Designing a nanobody against a YARHG domain

Let's begin with a glutamate. It sits in a loop of our target, a YARHG domain-containing protein from Cyanophyceae, where it offers a binder both a charged side chain and a stretch of backbone. The rest of the site includes a hydrophobic patch, another loop, and helices studded with arginines.

Here is the target: MGYGWLSQRRITEAELDGRNALSLDLLRNAVFARHGRRFVNSTLQDYFNSQPWYTPRYNPEQFPARLLTPIERHNVDTILRYQERTGQRYF

And here is the starting nanobody: QVQLQESGGGLVQAGGSLRLSCAASGGTISTYAVGWFRQAPGKEREFVAASGRSGGSTYYADSVRGRFTISRDNAKNTVYLEMNSLKPEDTAVYYCAATKNLDAFEEFQLEYKFWGQGTQVTVSS

Computed backbone of the complex, before any changes:
């Protein structure tokens, strides 16, 4: 399970119910990890380094934001709106 | 905590130029990612341009790419938005914003913790 569903369909806030702050942050950052973004935060980098689907390709400052599709942008925004409403930011 | 103050707004004719400044105090802006956002009357606030920390990549909304340039002057602890070839559609209150989270997605306003109070830009035809 490489978080592929975050790139394939638009999610709802209801699908995020029951997740804790860490899980939400990992989910949101997985969208970027799927495109090979390296991370500044060592906990994020260690987590994604442990994922067999993760292939680091870009230093954080050089990540091409245009790689994100409209579905992916929607899903990142949905997670951020949920996190703002619930106060669930880990990082 | 960093505090941000925008300046440089005003009235300008279509085709004209303005440079907005985002002056920071209480923190060193070179260690923050900085974004510019704008809000026209009756519309939601939208992304304009962003810079990762000093030396990082820059990002632009499609509507301003090629016309606007974000830049930094670390000695003055200030970030600029140079706006050229202005159009009436660029009329808005412009806000600068900053975050220390360098894994933040710079185009999303919800990633930014610190916000200026805004400066009005009005482009007349």
């Amino acid at each position: 399970m490489g978080y592929g569903w975050l790139s394939q369909r638009r999610i709802t806030e209801a699908e995020l119910d029951g997740r804790n702050a860490l899980s939400l942050d990992l989910l949101r950052n997985a969208v970027f990890a799927r495109h090979g973004r390296r991370f500044v935060n060592s906990t994020l980098q260690d987590y994604f380094n442990s994922q067999p689907w993760y292939t680091p390709r870009y230093n954080p400052e050089q990540f091409p934001a245009r790689l994100l599709t409209p579905i992916e942008r929607h899903n990142v925004d949905t997670i951020l709106r949920y996190q703002e409403r619930t106060g669930q930011r880990y990082f | 905590q960093v505090q941000l103050q925008e300046s440089g707004g005003g009235l300008v004719q279509a085709g004209g130029s303005l440079r907005l400044s985002c002056a920071a105090s209480g923190g060193t802006i070179s260690t923050y990612a900085v974004g510019w956002f704008r809000q026209a009357p009756g519309k939601e606030r939208e992304f304009v341009a962003a810079s990762g920390r000093s030396g990082g990549s820059t990002y632009y909304a499609d509507s301003v790419r090629g016309r606007f340039t974000i830049s930094r002057d670390n000695a003055k602890n200030t970030v600029y938005l140079e706006m050229n070839s202005l159009k009436p559609e660029d009329t808005a209150v412009y806000y600068c914003a900053a975050t220390k989270n360098l894994d933040a997605f710079e185009e999303f306003q919800l990633e930014y913790k610190f916000w200026g109070q805004g400066t009005q830009v009005t482009v007349s035809s």

We number residues sequentially along each chain, without an antibody scheme, which makes our glutamate Glu61. Every structure here is predicted, and every verdict on binding is computed from those modelled interfaces rather than measured.

At the outset, the nanobody's CDR2 lies against the target's Glu61 loop, while CDR3 covers the rest of the site. Each mutant is made from the current lead, the best design so far, and compared with it.

1. We start with Asp103Thr, in CDR3. The aspartate rests against the target's Phe39, Val40 and Leu44 and hydrogen-bonds to the backbone of Val40 and Asn41. The edit is predicted to be very harmful. The nanobody can no longer be placed reliably, so we have no new contacts to read. A carboxylate is a good acceptor for backbone amides, and a neutral, branched threonine probably cannot stand in for it.

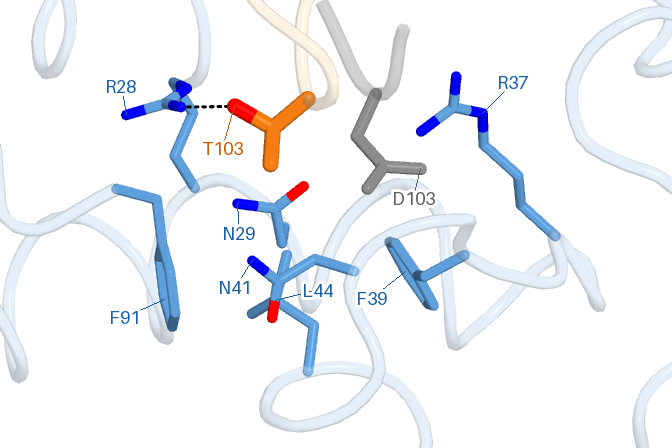
Asp103Thr, with the old side chain in gray, the new one in orange, and target residues including Phe39, Asn41 and Leu44 in blue. The close-ups each come from a single predicted structure, whose polar contacts are dashed; some don't hold up in repeat predictions, and the text doesn't count them.

2. Now take Arg53Lys/Phe105Arg/Leu110Glu. In CDR2, Arg53 only grazes the target's Glu61. In CDR3, Phe105 sits on the target's Phe32, Ala65 and Leu68, and Leu110 on its Leu80, Arg81 and Glu84. This mutant comes out far behind in the prediction, with no dependable binding arrangement. Putting charges where hydrophobic side chains used to pack is a likely cause, although we cannot separate the edits.

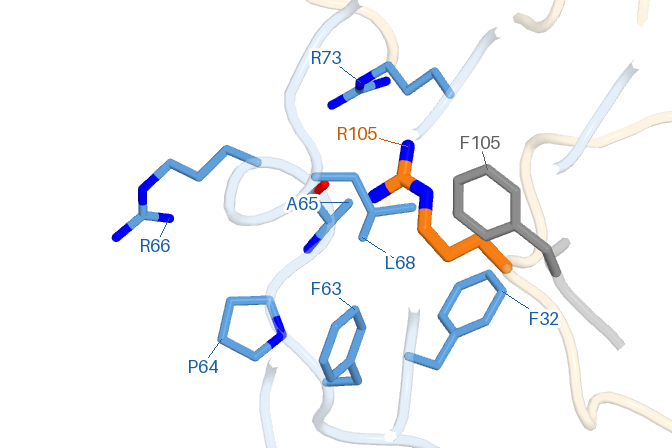
Phe105Arg, shown with target residues including Phe32, Phe63, Ala65 and Leu68.

3. Gly52Thr adds a side chain at a CDR2 position that has no consistent contact with the target. It is predicted to boost binding, and the mutant becomes the current lead. The threonine both hydrogen-bonds to the target's Glu61 and packs against it. That apparently outweighs losing the backbone-to-backbone bond from binder Ser57 to Glu61, along with the contact between binder Phe108 and target Asp77.

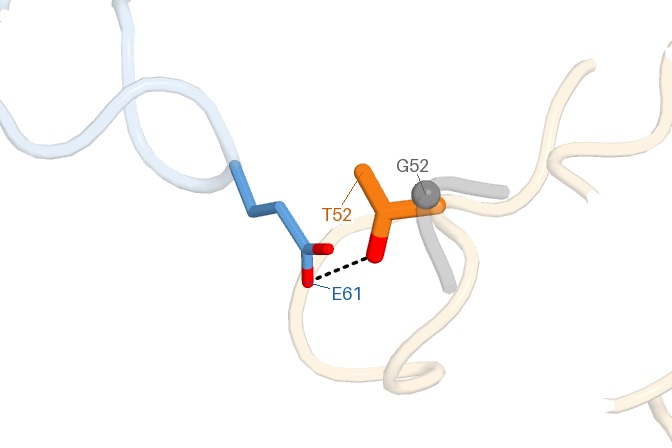
Gly52Thr beside the target's Glu61.

4. What about Phe105Met? In the current lead, this CDR3 ring touches the target's Phe32, Phe63, Ala65 and Leu68. The edit is predicted to diminish binding. Methionine reaches target Arg37 but gives up Leu68. Meanwhile, Arg37 gains a salt bridge with binder Asp103 and loses a hydrogen bond with the backbone of binder Ala104. A flexible chain probably covers this hydrophobic patch less well than a flat ring does.

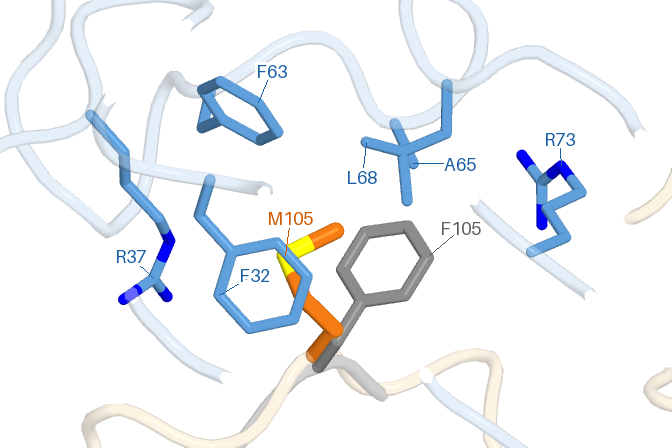
Phe105Met among the target's Phe32, Arg37, Phe63, Ala65, Leu68 and Arg73.

5. Next is Arg53Lys/Ser57Leu/Asp103Arg. Arg53 brushes the target's Glu61, and Ser57 bonds to that residue's backbone. Asp103 holds the target's Val40 and Asn41, while its own backbone bonds to target Arg37. The combination is predicted to be very harmful, and no trustworthy complex emerges. We might suspect the long, positive side chain at 103, since threonine alone was so costly there, but the other edits may contribute.

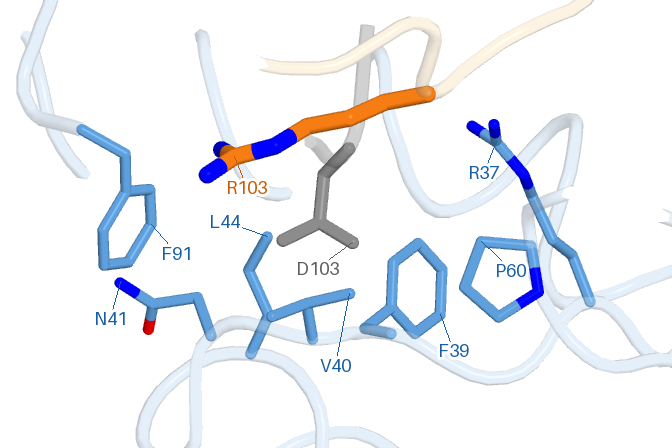
Asp103Arg laid onto the earlier design's pose, near the target's Arg37, Phe39, Val40, Asn41 and Leu44.

6. Tyr59Ser shrinks a CDR2 residue that hydrogen-bonds to the backbone of target Phe63 and leans on Ala65. The edit is predicted to be harmless, but it brings no clear gain, so we keep tyrosine. Serine makes no lasting contact, and binder Phe105 loses touch with target Phe63. It seems the tyrosine's contacts contribute less than their appearance suggests.

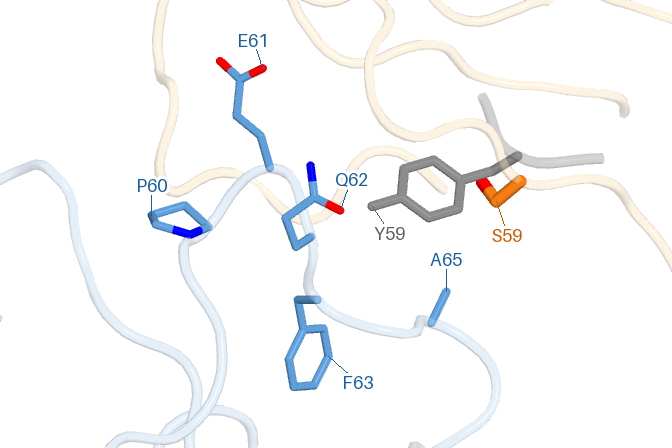
Tyr59Ser alongside the target's Pro60, Glu61, Gln62, Phe63 and Ala65.

7. Staying in CDR2, we have Gly56Ser, where the glycine scarcely reaches the target's Glu61. This mutant comes out ahead in the prediction and takes over as the current lead. Serine hydrogen-bonds to both Glu61 and its neighbor Gln62. A small hydroxyl group plausibly suits this polar loop, though replacing glycine may also help by making CDR2 less floppy.

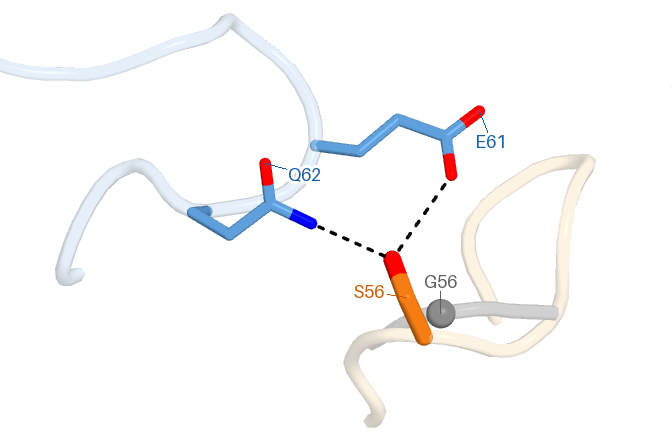
Gly56Ser with the target's Glu61 and Gln62.

8. Thr52Ser removes just a methyl group from the threonine that bonds to and presses against the target's Glu61. It is predicted to be harmful, so threonine stays. Serine keeps the hydrogen bond but loses the packing, and the backbone of binder Ser54 lets go of Glu61. Elsewhere, binder Phe108 gains contact with target Leu68 and Asp77, while binder Arg65 comes near the like-charged target Arg66. The inference is that the methyl matters, perhaps by seating CDR2 around the glutamate.

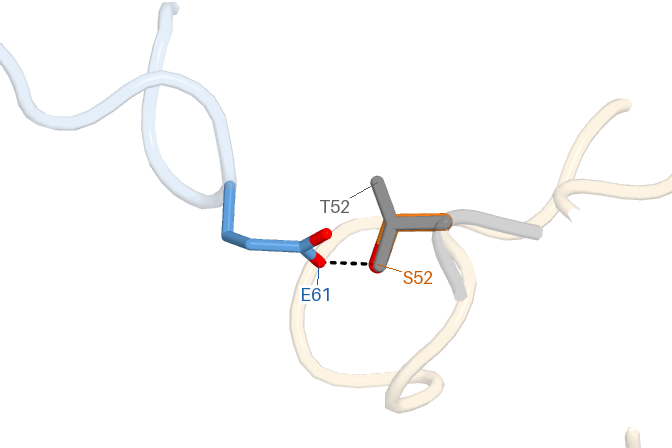
Thr52Ser next to the target's Glu61.

9. Phe105Trp enlarges the ring that lies on the target's Phe32, Phe63, Ala65 and Leu68. The mutant comes out behind in the prediction. Tryptophan touches the very same residues, so the contacts don't explain the result. Its greater bulk may simply match the shape of the patch less closely.

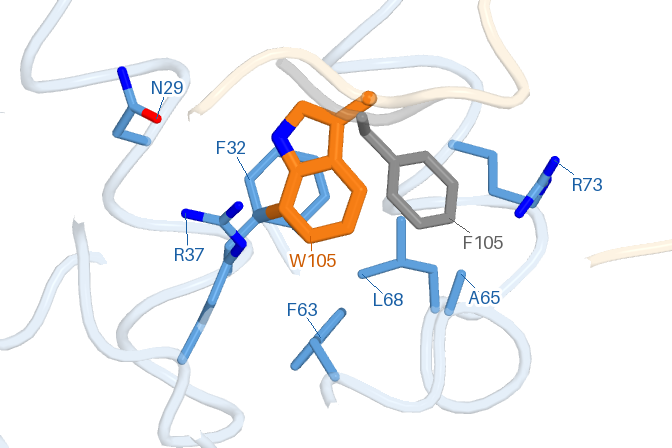
Phe105Trp amid target residues including Phe32, Phe63, Ala65 and Leu68.

10. Consider Leu102Phe/Asp103Val/Phe105Tyr, all in CDR3. Leu102 touches the target's Val40, Asp103 bonds to the backbone of that same loop, and Phe105 covers the hydrophobic patch. Together the edits are predicted to diminish binding sharply, leaving the nanobody's position uncertain. Valine's side chain cannot accept hydrogen bonds, which offers one explanation, but the added bulk at 102 and the hydroxyl at 105 could matter too.

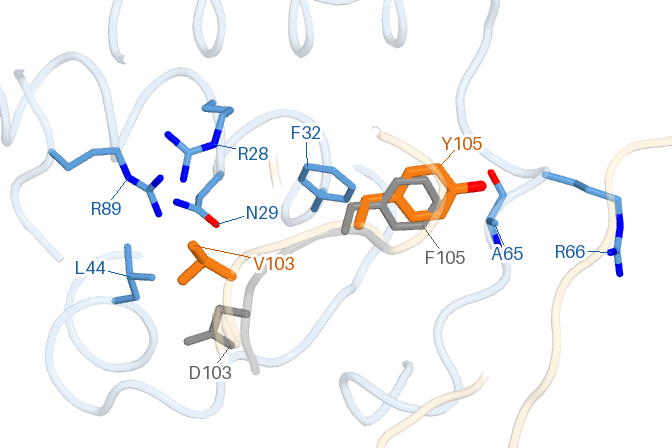
Asp103Val/Phe105Tyr, with target residues including Asn29, Phe32, Leu44 and Ala65.

11. Ser54Gly/Phe105Ile/Leu110Phe spans CDR2 and CDR3. Ser54 bonds to the target's Glu61 through both backbone and side chain, Phe105 occupies its patch, and Leu110 lies against target Leu80 and Arg81. This set is predicted to be harmful. Phe110 adds contact with target Asp77 and Glu84, but Ile105 trades target Ala65 and Leu68 for Arg37. In CDR2, both Gly54 and Thr52 come away from Glu61. The losses presumably outweigh the gains, though no single edit can take the blame.

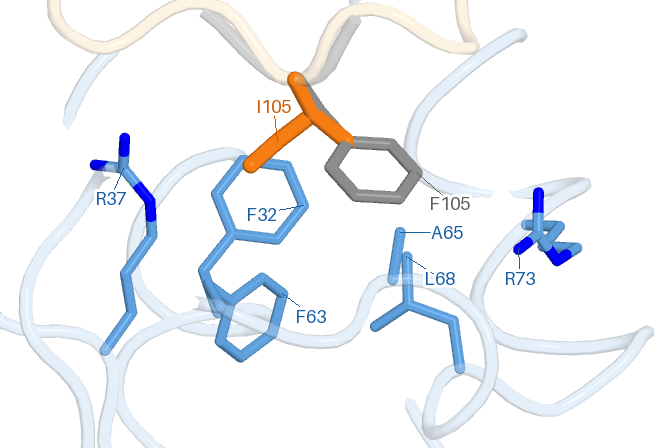
Phe105Ile with the target's Phe32, Arg37, Phe63, Ala65, Leu68 and Arg73.

12. With Tyr59Trp, we return to the tyrosine that meets the target's Phe63 backbone and Ala65. The mutant comes out far behind in the prediction. Tryptophan only skims target Glu61, Phe63 and Ala65. The binder also loses the bond from the Ser54 backbone to Glu61 and the one from Ser56 to target Gln62. Since serine was tolerated here, the trouble is probably a bulky ring disturbing CDR2, more than the absence of tyrosine.

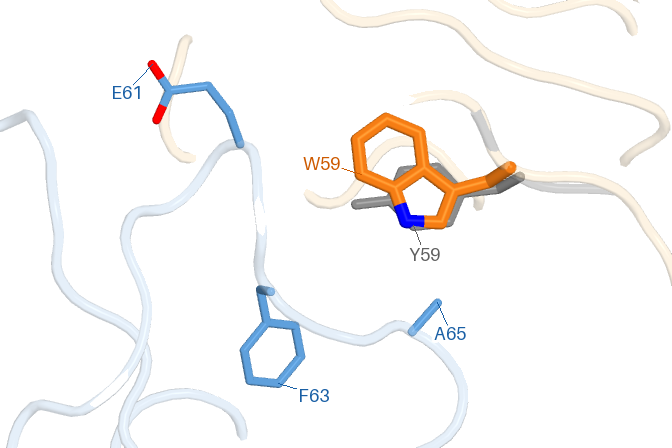
Tyr59Trp near the target's Glu61, Phe63 and Ala65.

13. Leu102Pro changes the CDR3 residue resting on the target's Val40. It is predicted to be helpful, and we carry it forward in the current lead. Proline keeps the Val40 contact, and over in CDR2 the backbone of Arg53 gains a hydrogen bond to target Glu61. The local contacts show no obvious reason for the gain. Perhaps a more compact residue helps CDR3 settle against the target.

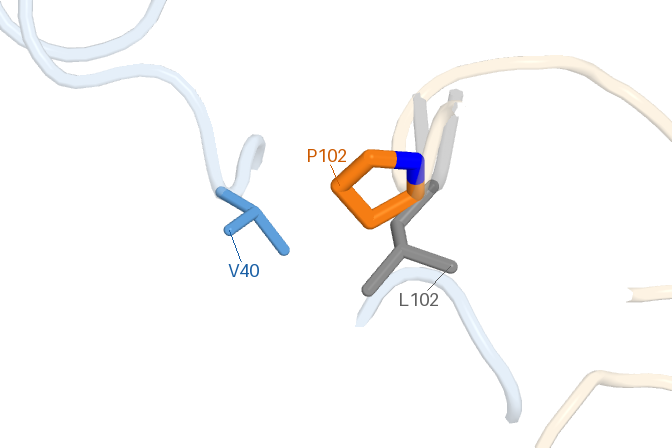
Leu102Pro beside the target's Val40.

14. Now we see Asp103Val by itself. The aspartate still nestles against the target's Phe39, Val40 and Leu44, bonding to the backbone of Val40 and Asn41. The edit is predicted to diminish binding greatly, and the model finds no convincing way to dock the nanobody. Valine is similar in size but branched and nonpolar, which suggests that this spot needs hydrogen-bond acceptors despite its greasy neighbors.

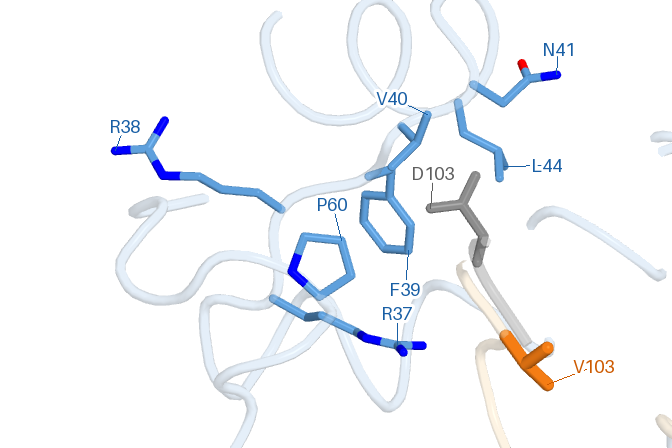
Asp103Val laid onto the earlier design's pose, with target residues including Phe39, Val40, Asn41 and Leu44.

15. Then comes Ser56Ala/Ser57Thr/Pro102Thr. Ser56 bonds to the target's Glu61 and Gln62, Ser57 bonds to the Glu61 backbone, and Pro102 touches target Val40. The mutant comes out ahead in the prediction, so all three edits enter the current lead. Thr57 and Thr102 keep their predecessors' contacts, while Ala56 loses the serine's hydrogen bonds and the binder's Arg53 backbone releases Glu61. Those contacts don't account for an improvement. The branched threonines might steady their loops, but we cannot credit any one edit.

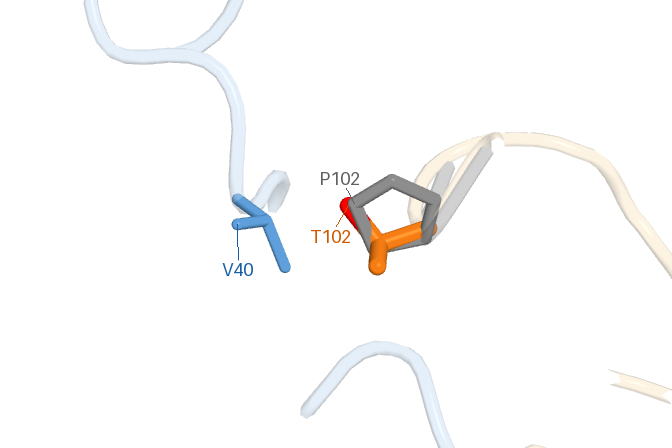
Pro102Thr next to the target's Val40.

16. Gly55Val/Thr57Ala/Tyr59Ala lies entirely in CDR2. Gly55 is in marginal contact with the target's Glu61, Thr57 bonds to that residue's backbone, and Tyr59 meets target Phe63 and Ala65. These edits are predicted to be very harmful. Val55 and Ala59 make no stable contact, and Ala57 touches Glu61 without a hydrogen bond. Even the binder's unedited Thr52 and Ser54 lose their bonds to Glu61. The combination probably reshapes the loop around the glutamate, and a new salt bridge from binder Asp103 to target Arg37 does not make up for it.

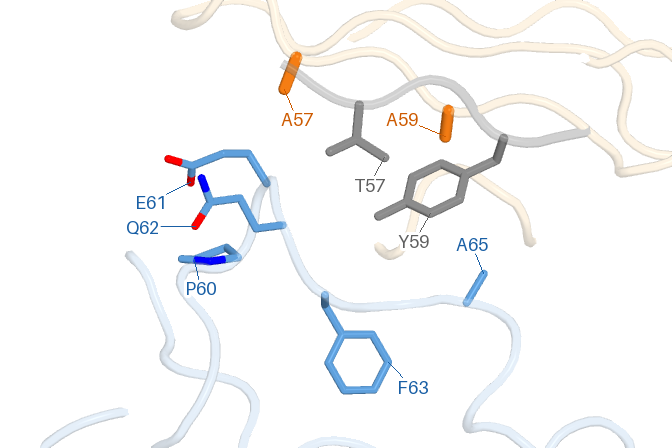
Thr57Ala/Tyr59Ala alongside the target's Pro60, Glu61, Gln62, Phe63 and Ala65.

17. Phe105Ile, now on its own, replaces the ring that contacts the target's Phe32, Phe63, Ala65 and Leu68. It is predicted to diminish binding, and phenylalanine stays. On the target, isoleucine keeps Phe32 and Phe63 and picks up Arg37, but misses Ala65 and Leu68. Binder Asp103 gains a salt bridge with Arg37, while binder Phe108 loses target Phe32. As with methionine, incomplete coverage of the patch is the likely cost.

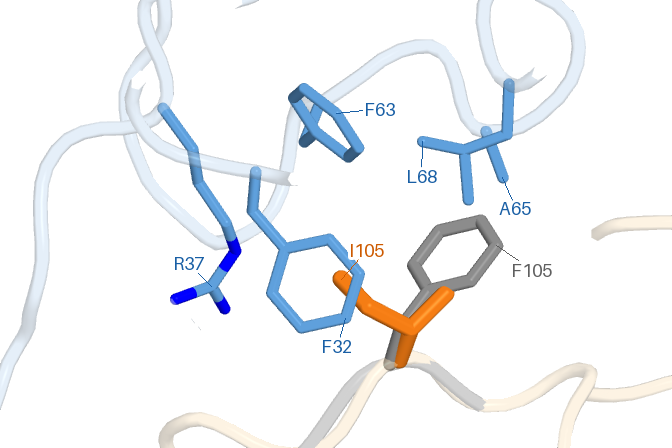
Phe105Ile among the target's Phe32, Arg37, Phe63, Ala65 and Leu68.

That leaves mutant 15 as the best design overall. It differs from the starting nanobody by Gly52Thr/Gly56Ala/Ser57Thr/Leu102Thr and comes out far ahead of it in the prediction, with a confidently modelled interface.

Here is its sequence: QVQLQESGGGLVQAGGSLRLSCAASGGTISTYAVGWFRQAPGKEREFVAASTRSGATTYYADSVRGRFTISRDNAKNTVYLEMNSLKPEDTAVYYCAATKNTDAFEEFQLEYKFWGQGTQVTVSS

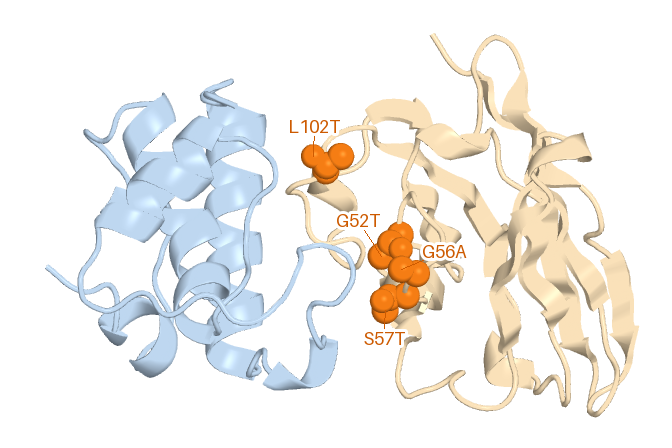
The whole final complex, with the target in pale blue, the binder in pale orange, and side chains that differ from the start as orange spheres.

So what does this target want from a binder? In CDR3, the predictions favor aspartate at 103, bonding to the backbone of target Val40 and Asn41. Every mutant that replaces it falls far behind. They also favor phenylalanine at 105, spanning target Phe32, Phe63, Ala65 and Leu68, where methionine, isoleucine and tryptophan each do worse. At 102, a compact residue seems to suit the contact with Val40: proline beats leucine, and threonine is part of the best combination.

Along the target's helices, the best model keeps salt bridges from binder Glu107 to target Arg73, and from binder Glu111 to target Arg28 and the loop residue Arg89. The binder's Phe108 and Leu110 pack around target Leu80. None of these positions is edited alone, so acidic and hydrophobic side chains there are a reasonable default of untested importance.

In CDR2, the predictions favor small residues gathered around the target's Glu61, with hydroxyls at 52, 54 and 57. The clearest case is threonine at 52, which both bonds and packs. Position 56 accommodates serine or alanine, and 59 accepts tyrosine or serine but not tryptophan. For predicted binding, then, avoid removing the carboxylate at 103, changing the ring at 105, or crowding the loop that holds the glutamate we began with.